The surface this binder covers is a patch of helices and loops on a glutaredoxin family protein from Microbacteriaceae, with hydrophobic side chains lying among charged ones. The binder is a nanobody (VHH) of 121 residues. Every structure and binding effect described here is predicted by computer, and none is measured in a laboratory.

Target sequence: MTADTGVTVEAPAITVTIFSKNDCTNCTNTEKQLDRRGVPYREINVQEDTAPREEFGGRTPFEHVVETYGRQMPVVVVNDHARIDWWAGARIDKMLDLVKQFDEVGQLIPEDQRVAR

Starting binder sequence: QVQLQESGGGLVQAGGSLRLSCAASGRISSILLMGWYRQAPGKERELVATIAIGGSTRYADSVRGRFTIARDNAKNTVYLQMNSLNPEDTAVYYCNAEGFYSGDDEYYDYWGQGTQVTVSS

Predicted starting complex, target first:
Amino acid sequence: MTADTGVTVEAPAITVTIFSKNDCTNCTNTEKQLDRRGVPYREINVQEDTAPREEFGGRTPFEHVVETYGRQMPVVVVNDHARIDWWAGARIDKMLDLVKQFDEVGQLIPEDQRVAR
Amino acid sequence: QVQLQESGGGLVQAGGSLRLSCAASGRISSILLMGWYRQAPGKERELVATIAIGGSTRYADSVRGRFTIARDNAKNTVYLQMNSLNPEDTAVYYCNAEGFYSGDDEYYDYWGQGTQVTVSS
């Protein structure tokens, strides 16, 4: 089989990290909207995930997020392998832009595989 | 709703040691980071040491190897052991606690009233 795999690789997977805390309505609402629209992400709860992490230079998730980004949860960090973009708090405009970004590169979770929210 | 009470300051000769204590009370389960800062006359307040609830510690370069921060979870108290003190360590030392309350936009930091450390030559 000599199919043209020389189109090589699709765009690298966009990664999304949501920093959250307990009892955070804006965190839950953001996650619900991304789940509904098929954007994959990982969640790091700064009140529960308290161990230092190598990916954060030996700092805890709490230390990392407040030093690097912001103090208003959620903090959503998007790495598309060209740059890191982020926002803090409830930002519908940013969330919709992120959905569009995923859609443009074909990385949305197929509708029949999405978490029902 | 976090209250911080420092103690342990005082006068000490150069080369001596002191141990500062900071007792936390109130909604202490929300604290994610505690630390010590200091302010000498005419200078800006500067970081001395921090300890995160997961045990991660950090120190200013000027105190590394001489000062040790530790936490006693049973007493909700953070300690700063200060050894090999020199006159440049003379300052008011402040305890700080950072964290989140429940709900949105509820980051906080609280400060103690400070405890004086004076190192004579």

Positions are numbered sequentially along each chain, without an antibody numbering scheme. At the start, the binder's CDR1 loop rests against target V46, Q47, F62 and E63, and CDR2 lies along target T50, P52, G58 and R59. CDR3 stretches from target K21 to F62 and R71. All mutations are in the binder, and each design is compared with the working design, the best one up to that point.

After Y to F at position 107, how well does this binder bind?

Prediction: Probably less well than before. In CDR3, Y107 lies against target F62 and R71. Phenylalanine keeps the ring and lacks only the hydroxyl, yet the model can no longer place the binder with confidence, so the cause cannot be traced to a contact. The starting sequence remains the working design.

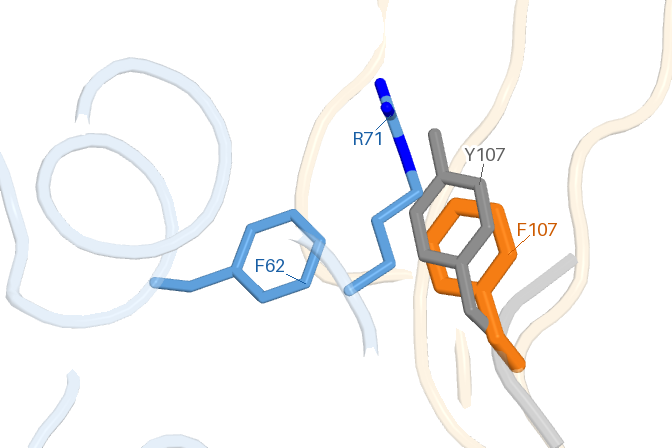
Y to F at position 107 beside target F62 and R71, with the old side chain in gray, the new one in orange and target residues in blue. The close-ups each come from a single predicted structure, whose polar contacts are dashed; some don't hold up in repeat predictions, and the text doesn't count them.

Does E to I at position 98 make this a weaker binder of the target?

Prediction: No, a far stronger one. E98, in CDR3, holds a charged side chain against the ring of target F62. Isoleucine keeps that contact and also reaches target V66, and a hydrocarbon plausibly suits this greasy spot better than a carboxylate does.

The rest of the loop adjusts. Binder D105 gains a backbone hydrogen bond with target M73, E106 settles against target R71, and D104 takes over from G103 in bonding to target K21. Hydrogen bonds to target G58 and T25 are lost. This becomes the working design.

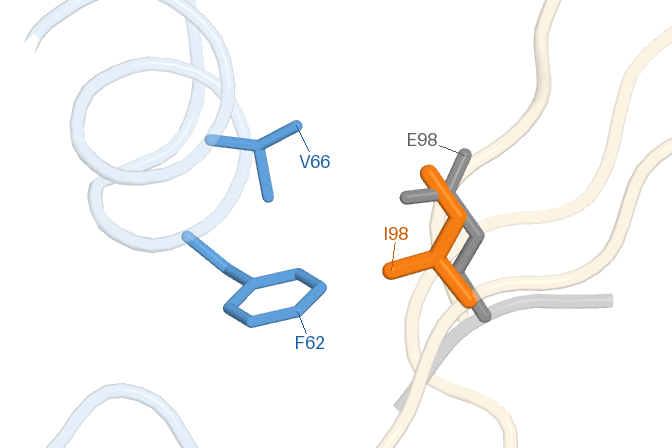
E to I at position 98, with target F62 and V66.

How do G to S at position 99 and G to K at position 103 affect the bound state?

Prediction: The bound state is essentially unaltered. Like the glycine before it, S99 only grazes target F62. K103 gains a hydrogen bond to target K21, but through its backbone. CDR2 picks up contacts with target E63 and R59, while binder E106 loses its salt bridge to target R71. Gains and losses may cancel, and neither mutation is kept.

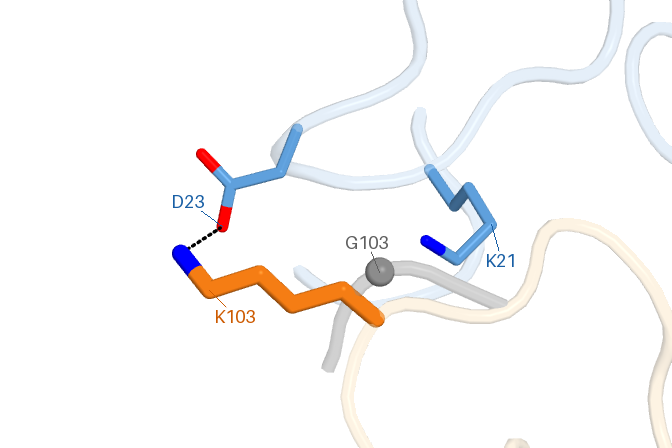
G to K at position 103, with target K21 and D23.

What is the likely effect of S to R at position 102 together with Y to N at position 107?

Prediction: Likely a large loss in binding. Either residue at 102 merely brushes target D23. In the working design, Y107 rests against target F62, V66 and R71 and makes backbone hydrogen bonds with R71. Asparagine still meets R71 but gives up F62 and V66, and binder I98 also slips off V66. Lost hydrophobic cover is a plausible cause, though this pair alone cannot assign the blame. Both mutations are dropped.

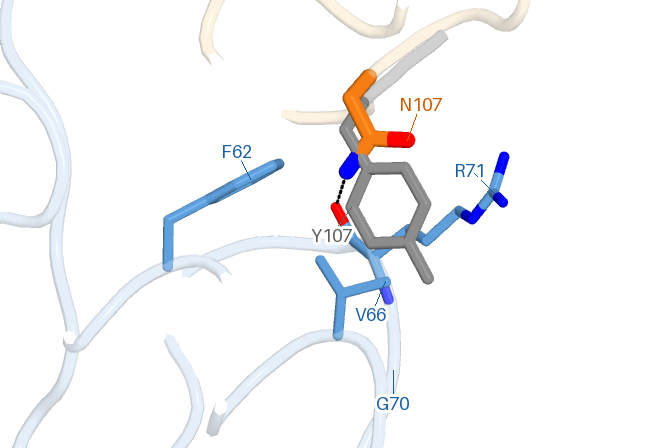
Y to N at position 107, with target F62, V66, G70 and R71.

Is the design with D to K at position 104 and Y to V at position 107 an improvement on the working design?

Prediction: No, roughly equal. Position 104 bonds to target K21 through its backbone, and that bond survives the charge reversal. Valine is much smaller than tyrosine but still touches target F62, V66 and R71 and pairs with the R71 backbone. An aromatic ring therefore seems dispensable at 107, at least alongside K104. The working design stays as it is.

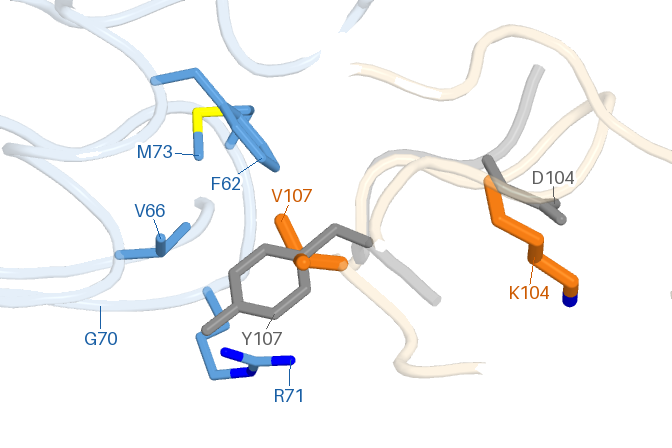
Y to V at position 107 and D to K at position 104, with target F62, V66, G70, R71 and M73.

After L to P at position 32 and G to T at position 54, how well does this binder bind?

Prediction: Probably far less well than before. L32 in CDR1 sits against target Q47 and F62, while G54 in CDR2 is at the fringe, near target T50. The mutant has no reliable modelled placement. Proline restricts the backbone and threonine adds bulk where there was none, so either could be responsible. Neither is kept.

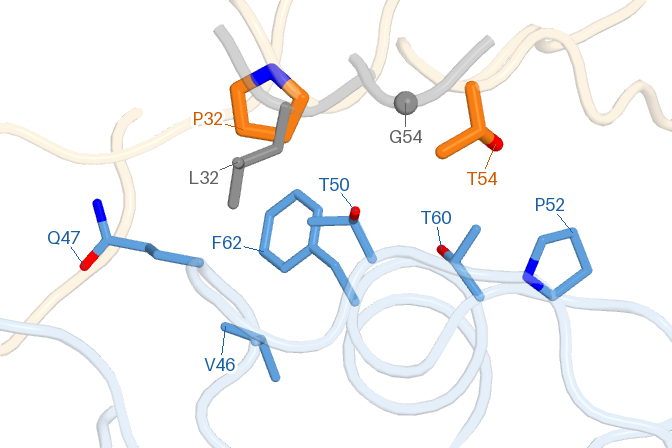
L to P at position 32 and G to T at position 54, with target V46, Q47, T50, P52, T60 and F62.

Do G to H at position 103 and Y to F at position 108 weaken binding?

Prediction: No, binding is about unchanged. G103 skims target K21 and D23, and histidine finds no lasting partner. Position 108 makes only glancing contact with target R71, with or without its hydroxyl. Both CDR3 positions seem too peripheral for these swaps to matter, and the pair is set aside.

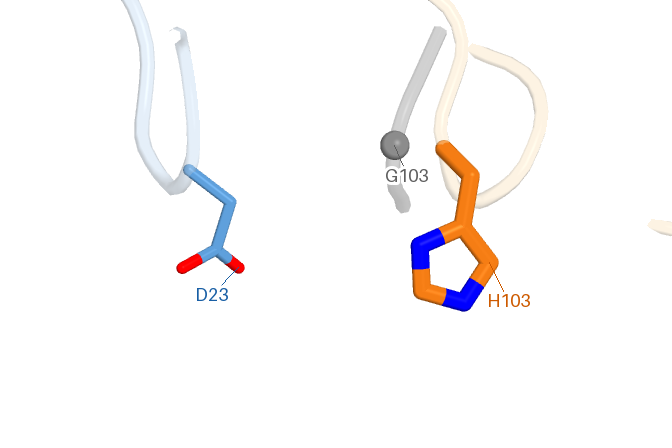
G to H at position 103, with target D23.

How would you characterise the impact of G to F at position 99 on the bound state?

Prediction: The bound state is destabilised. G99 lies at the edge of target F62, but the added ring makes no consistent contact with the target, and neighbouring binder I98 loses V66. New contacts from binder D105 and D109 do not compensate. Since serine was tolerated in an earlier pair, bulk may be what disturbs the loop. Glycine stays.

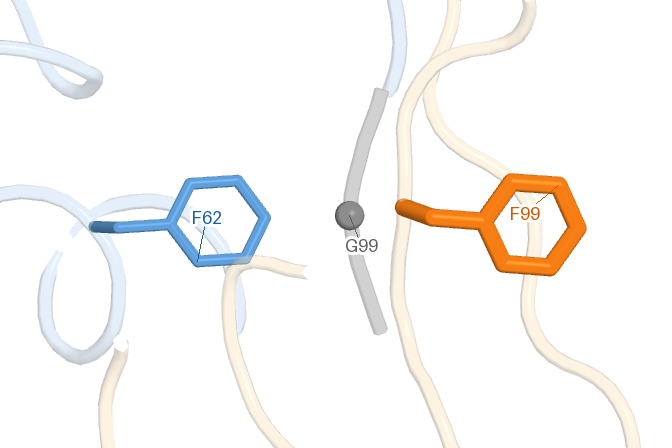
G to F at position 99, with target F62.

What is the likely effect of D to A at position 105?

Prediction: Likely a loss in binding. Alanine preserves the backbone hydrogen bond between this CDR3 position and target M73, so the contacts do not explain the drop. One possibility is that aspartate's negative charge is useful near target K21. D105 is retained.

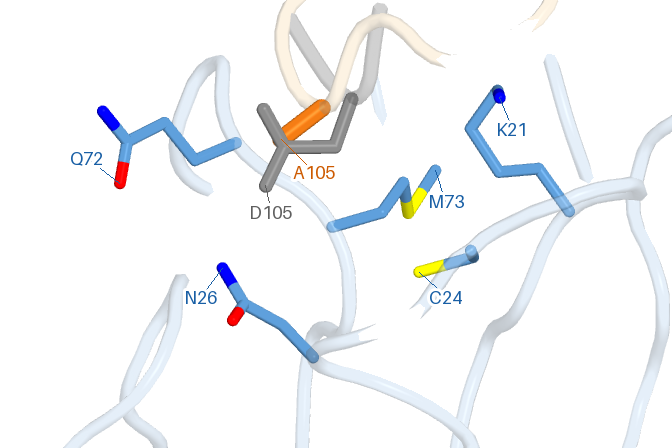
D to A at position 105, with target K21, C24, N26, Q72 and M73.

Does Y to K at position 107 improve on the working design?

Prediction: No, a large step backward. Tyrosine covers target F62, V66 and R71, whereas the lysine design yields no trustworthy complex. A positive charge is probably unwelcome beside an arginine and hydrophobic side chains. The mutation is discarded.

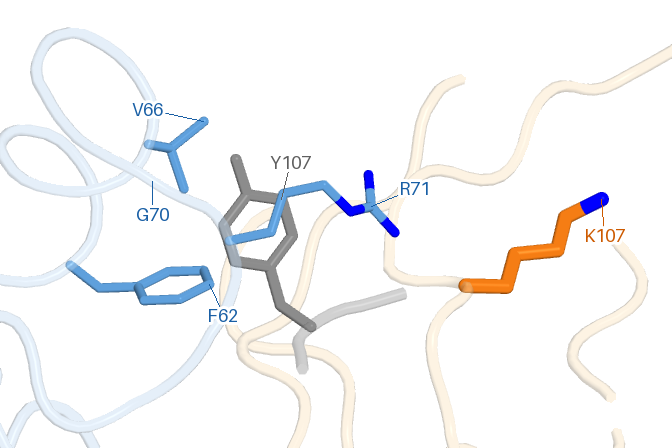
Y to K at position 107, laid onto the working design's pose, with target F62, V66, G70 and R71.

After S to K at position 56 and D to S at position 105, how well does this binder bind?

Prediction: Probably far less well than before. In CDR2, lysine keeps serine's contact with target P52 and adds T60. S105 keeps the backbone bond to target M73, but binder F100 loses touch with target V46. These small shifts hardly account for so large a drop. Both mutations make the binder more positive near a surface bearing K21 and R59, which may matter, but their shares cannot be separated. Neither is carried forward.

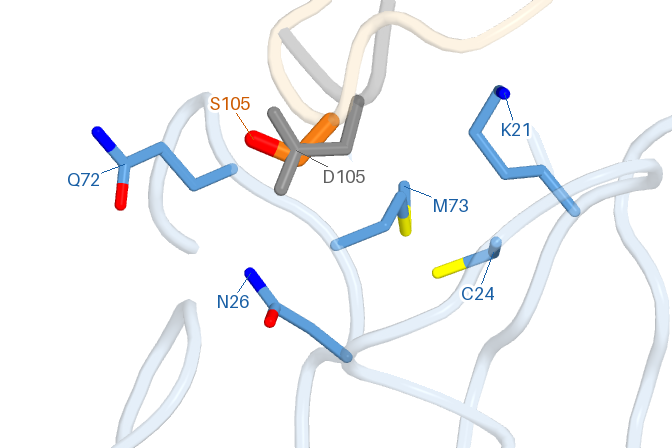
D to S at position 105, with target K21, C24, N26, Q72 and M73.

Does S to R at position 102, on its own, make this a weaker binder?

Prediction: No, binding is about unchanged. Serine is only marginally in contact with target D23, and arginine forms no stable interaction despite its opposite charge. This points to asparagine at 107 as the main cause of the earlier loss when the two were combined. S102 stays.

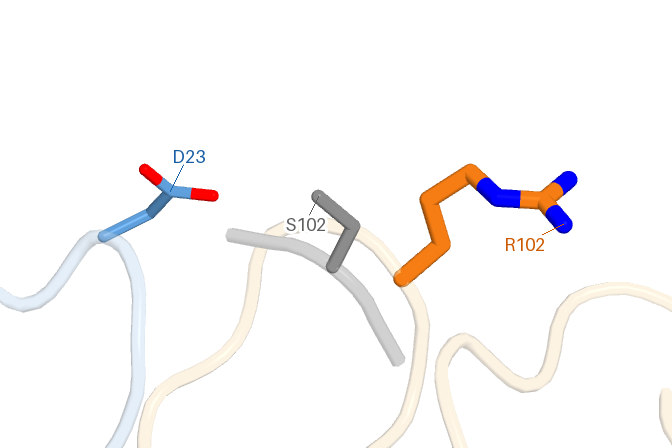
S to R at position 102, with target D23.

How does Y to F at position 107 affect the bound state now that I98 is present?

Prediction: The bound state is destabilised. This time the complex can be modelled. Phenylalanine keeps target F62, R71 and the backbone pairing, but trades V66 for M73. Binder I98 also leaves V66, and F100 leaves target V46. Valine was tolerated without a hydroxyl, so the trouble may lie in how this ring settles, uncovering V66. Tyrosine is retained.

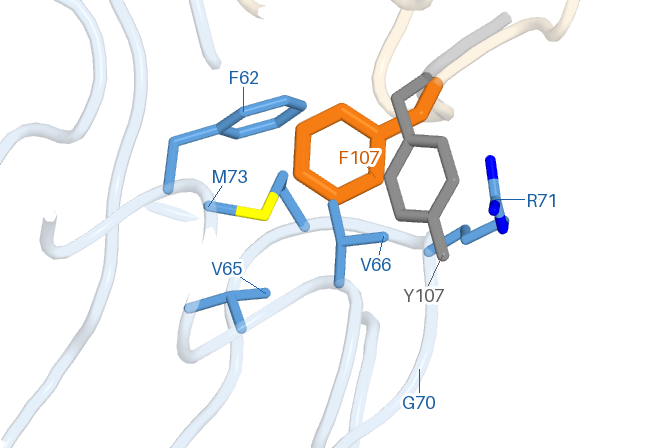
Y to F at position 107, with target F62, V65, V66, G70, R71 and M73.

What is the likely effect of Y to G at position 101 together with Y to F at position 108?

Prediction: Likely a gain in binding. Y101 only grazes target K21, and glycine makes no persistent contact. F108 stays on the margin of target R71. The new contact is elsewhere, between binder D105 and target K21.

Glycine may let CDR3 settle more comfortably, and F108 made no evident difference in an earlier pair. Still, neither mutation is tested alone, and the D105 contact also appears in designs that do not improve, so the cause is uncertain. Both mutations join I98 in the working design.

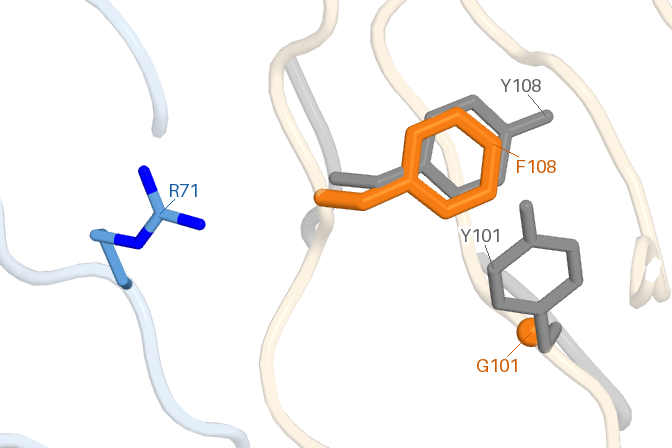
Y to F at position 108 and Y to G at position 101, with target R71.

Is the design with I to A at position 98 an improvement on the working design?

Prediction: No, a step backward. Alanine still touches target F62 but falls short of V66. The loops rearrange, with binder F100 and G101 gaining contacts while S30 loses its hydrogen bond to target Q47 and D104 and D105 let go of target K21. Being nonpolar is apparently not enough at 98 without the reach to fill the space. I98 stays.

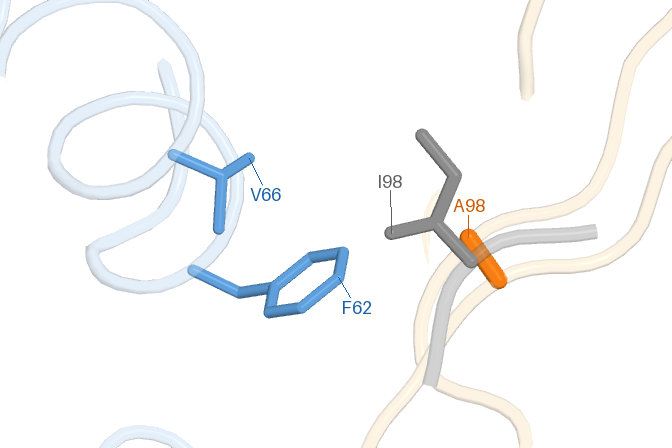
I to A at position 98, with target F62 and V66.

After A to V at position 52 and I to F at position 98, how well does this binder bind?

Prediction: Probably far less well than before. A52 in CDR2 lies just within reach of target T60, and I98 fits against target F62 and V66. With both enlarged, the model finds no convincing way to seat the binder. Crowding is plausible at either site, and both mutations are dropped.

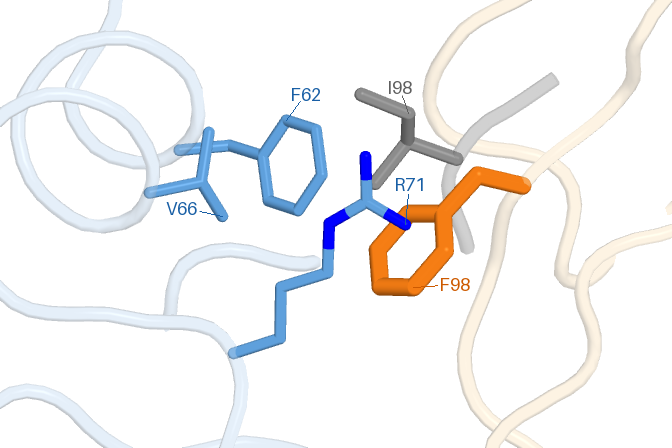
I to F at position 98, with target F62, V66 and R71.

Does L to D at position 32 make this a weaker binder of the target?

Prediction: Yes, far weaker. L32 nestles among target V46, Q47 and F62, and with aspartate there is no dependable bound arrangement. Burying a carboxylate against this largely nonpolar surface would cost it its surrounding water, which probably explains the loss. Leucine stays.

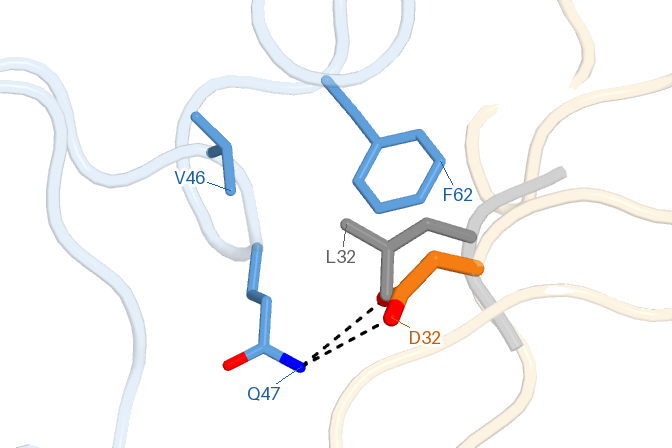
L to D at position 32, with target V46, Q47 and F62.

The best design overall carries E to I at position 98, Y to G at position 101 and Y to F at position 108. It is predicted to bind far better than the starting binder, and its interface is modelled with confidence.

Final binder sequence: QVQLQESGGGLVQAGGSLRLSCAASGRISSILLMGWYRQAPGKERELVATIAIGGSTRYADSVRGRFTIARDNAKNTVYLQMNSLNPEDTAVYYCNAIGFGSGDDEYFDYWGQGTQVTVSS

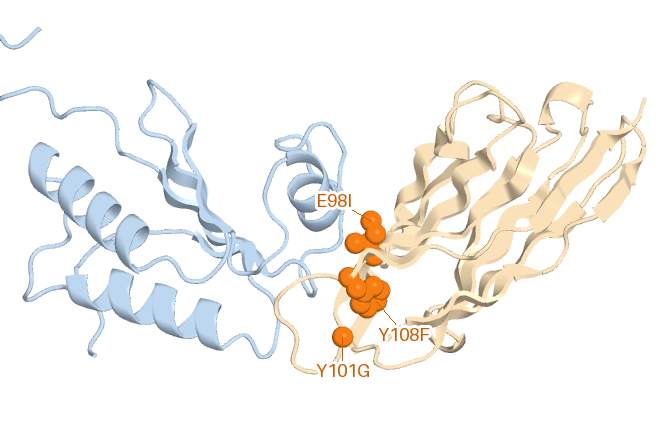
The final complex, with the target in pale blue, the binder in pale orange and the side chains that differ from the start as orange spheres.

What does this target want from a binder? The predictions favor hydrophobic cover around target F62, supplied by binder L32, L33, I98, F100 and Y107. Position 98 does best with a medium-sized nonpolar side chain that also reaches target V66. Position 32 favors leucine. Position 107 favors tyrosine, which spans target F62, V66 and R71, with valine tolerated in one pairing.

Around that core, the predictions favor backbone hydrogen bonds from binder 104, 105 and 107 to target K21, M73 and R71, respectively, and an aspartate at 105. In the final model, binder D105, E106 and R58 form salt bridges with target K21, R71 and E63, in that order. Positions 102, 103 and 108 appear permissive, and 101 can do without its ring.

The changes to avoid, by these predictions, are charge at 32, glutamate or alanine at 98, bulk at 99, loss of the aspartate at 105, and lysine, asparagine or phenylalanine at 107. Proline at 32, phenylalanine at 98 and lysine at 56 are also suspect, though each is seen only alongside another mutation.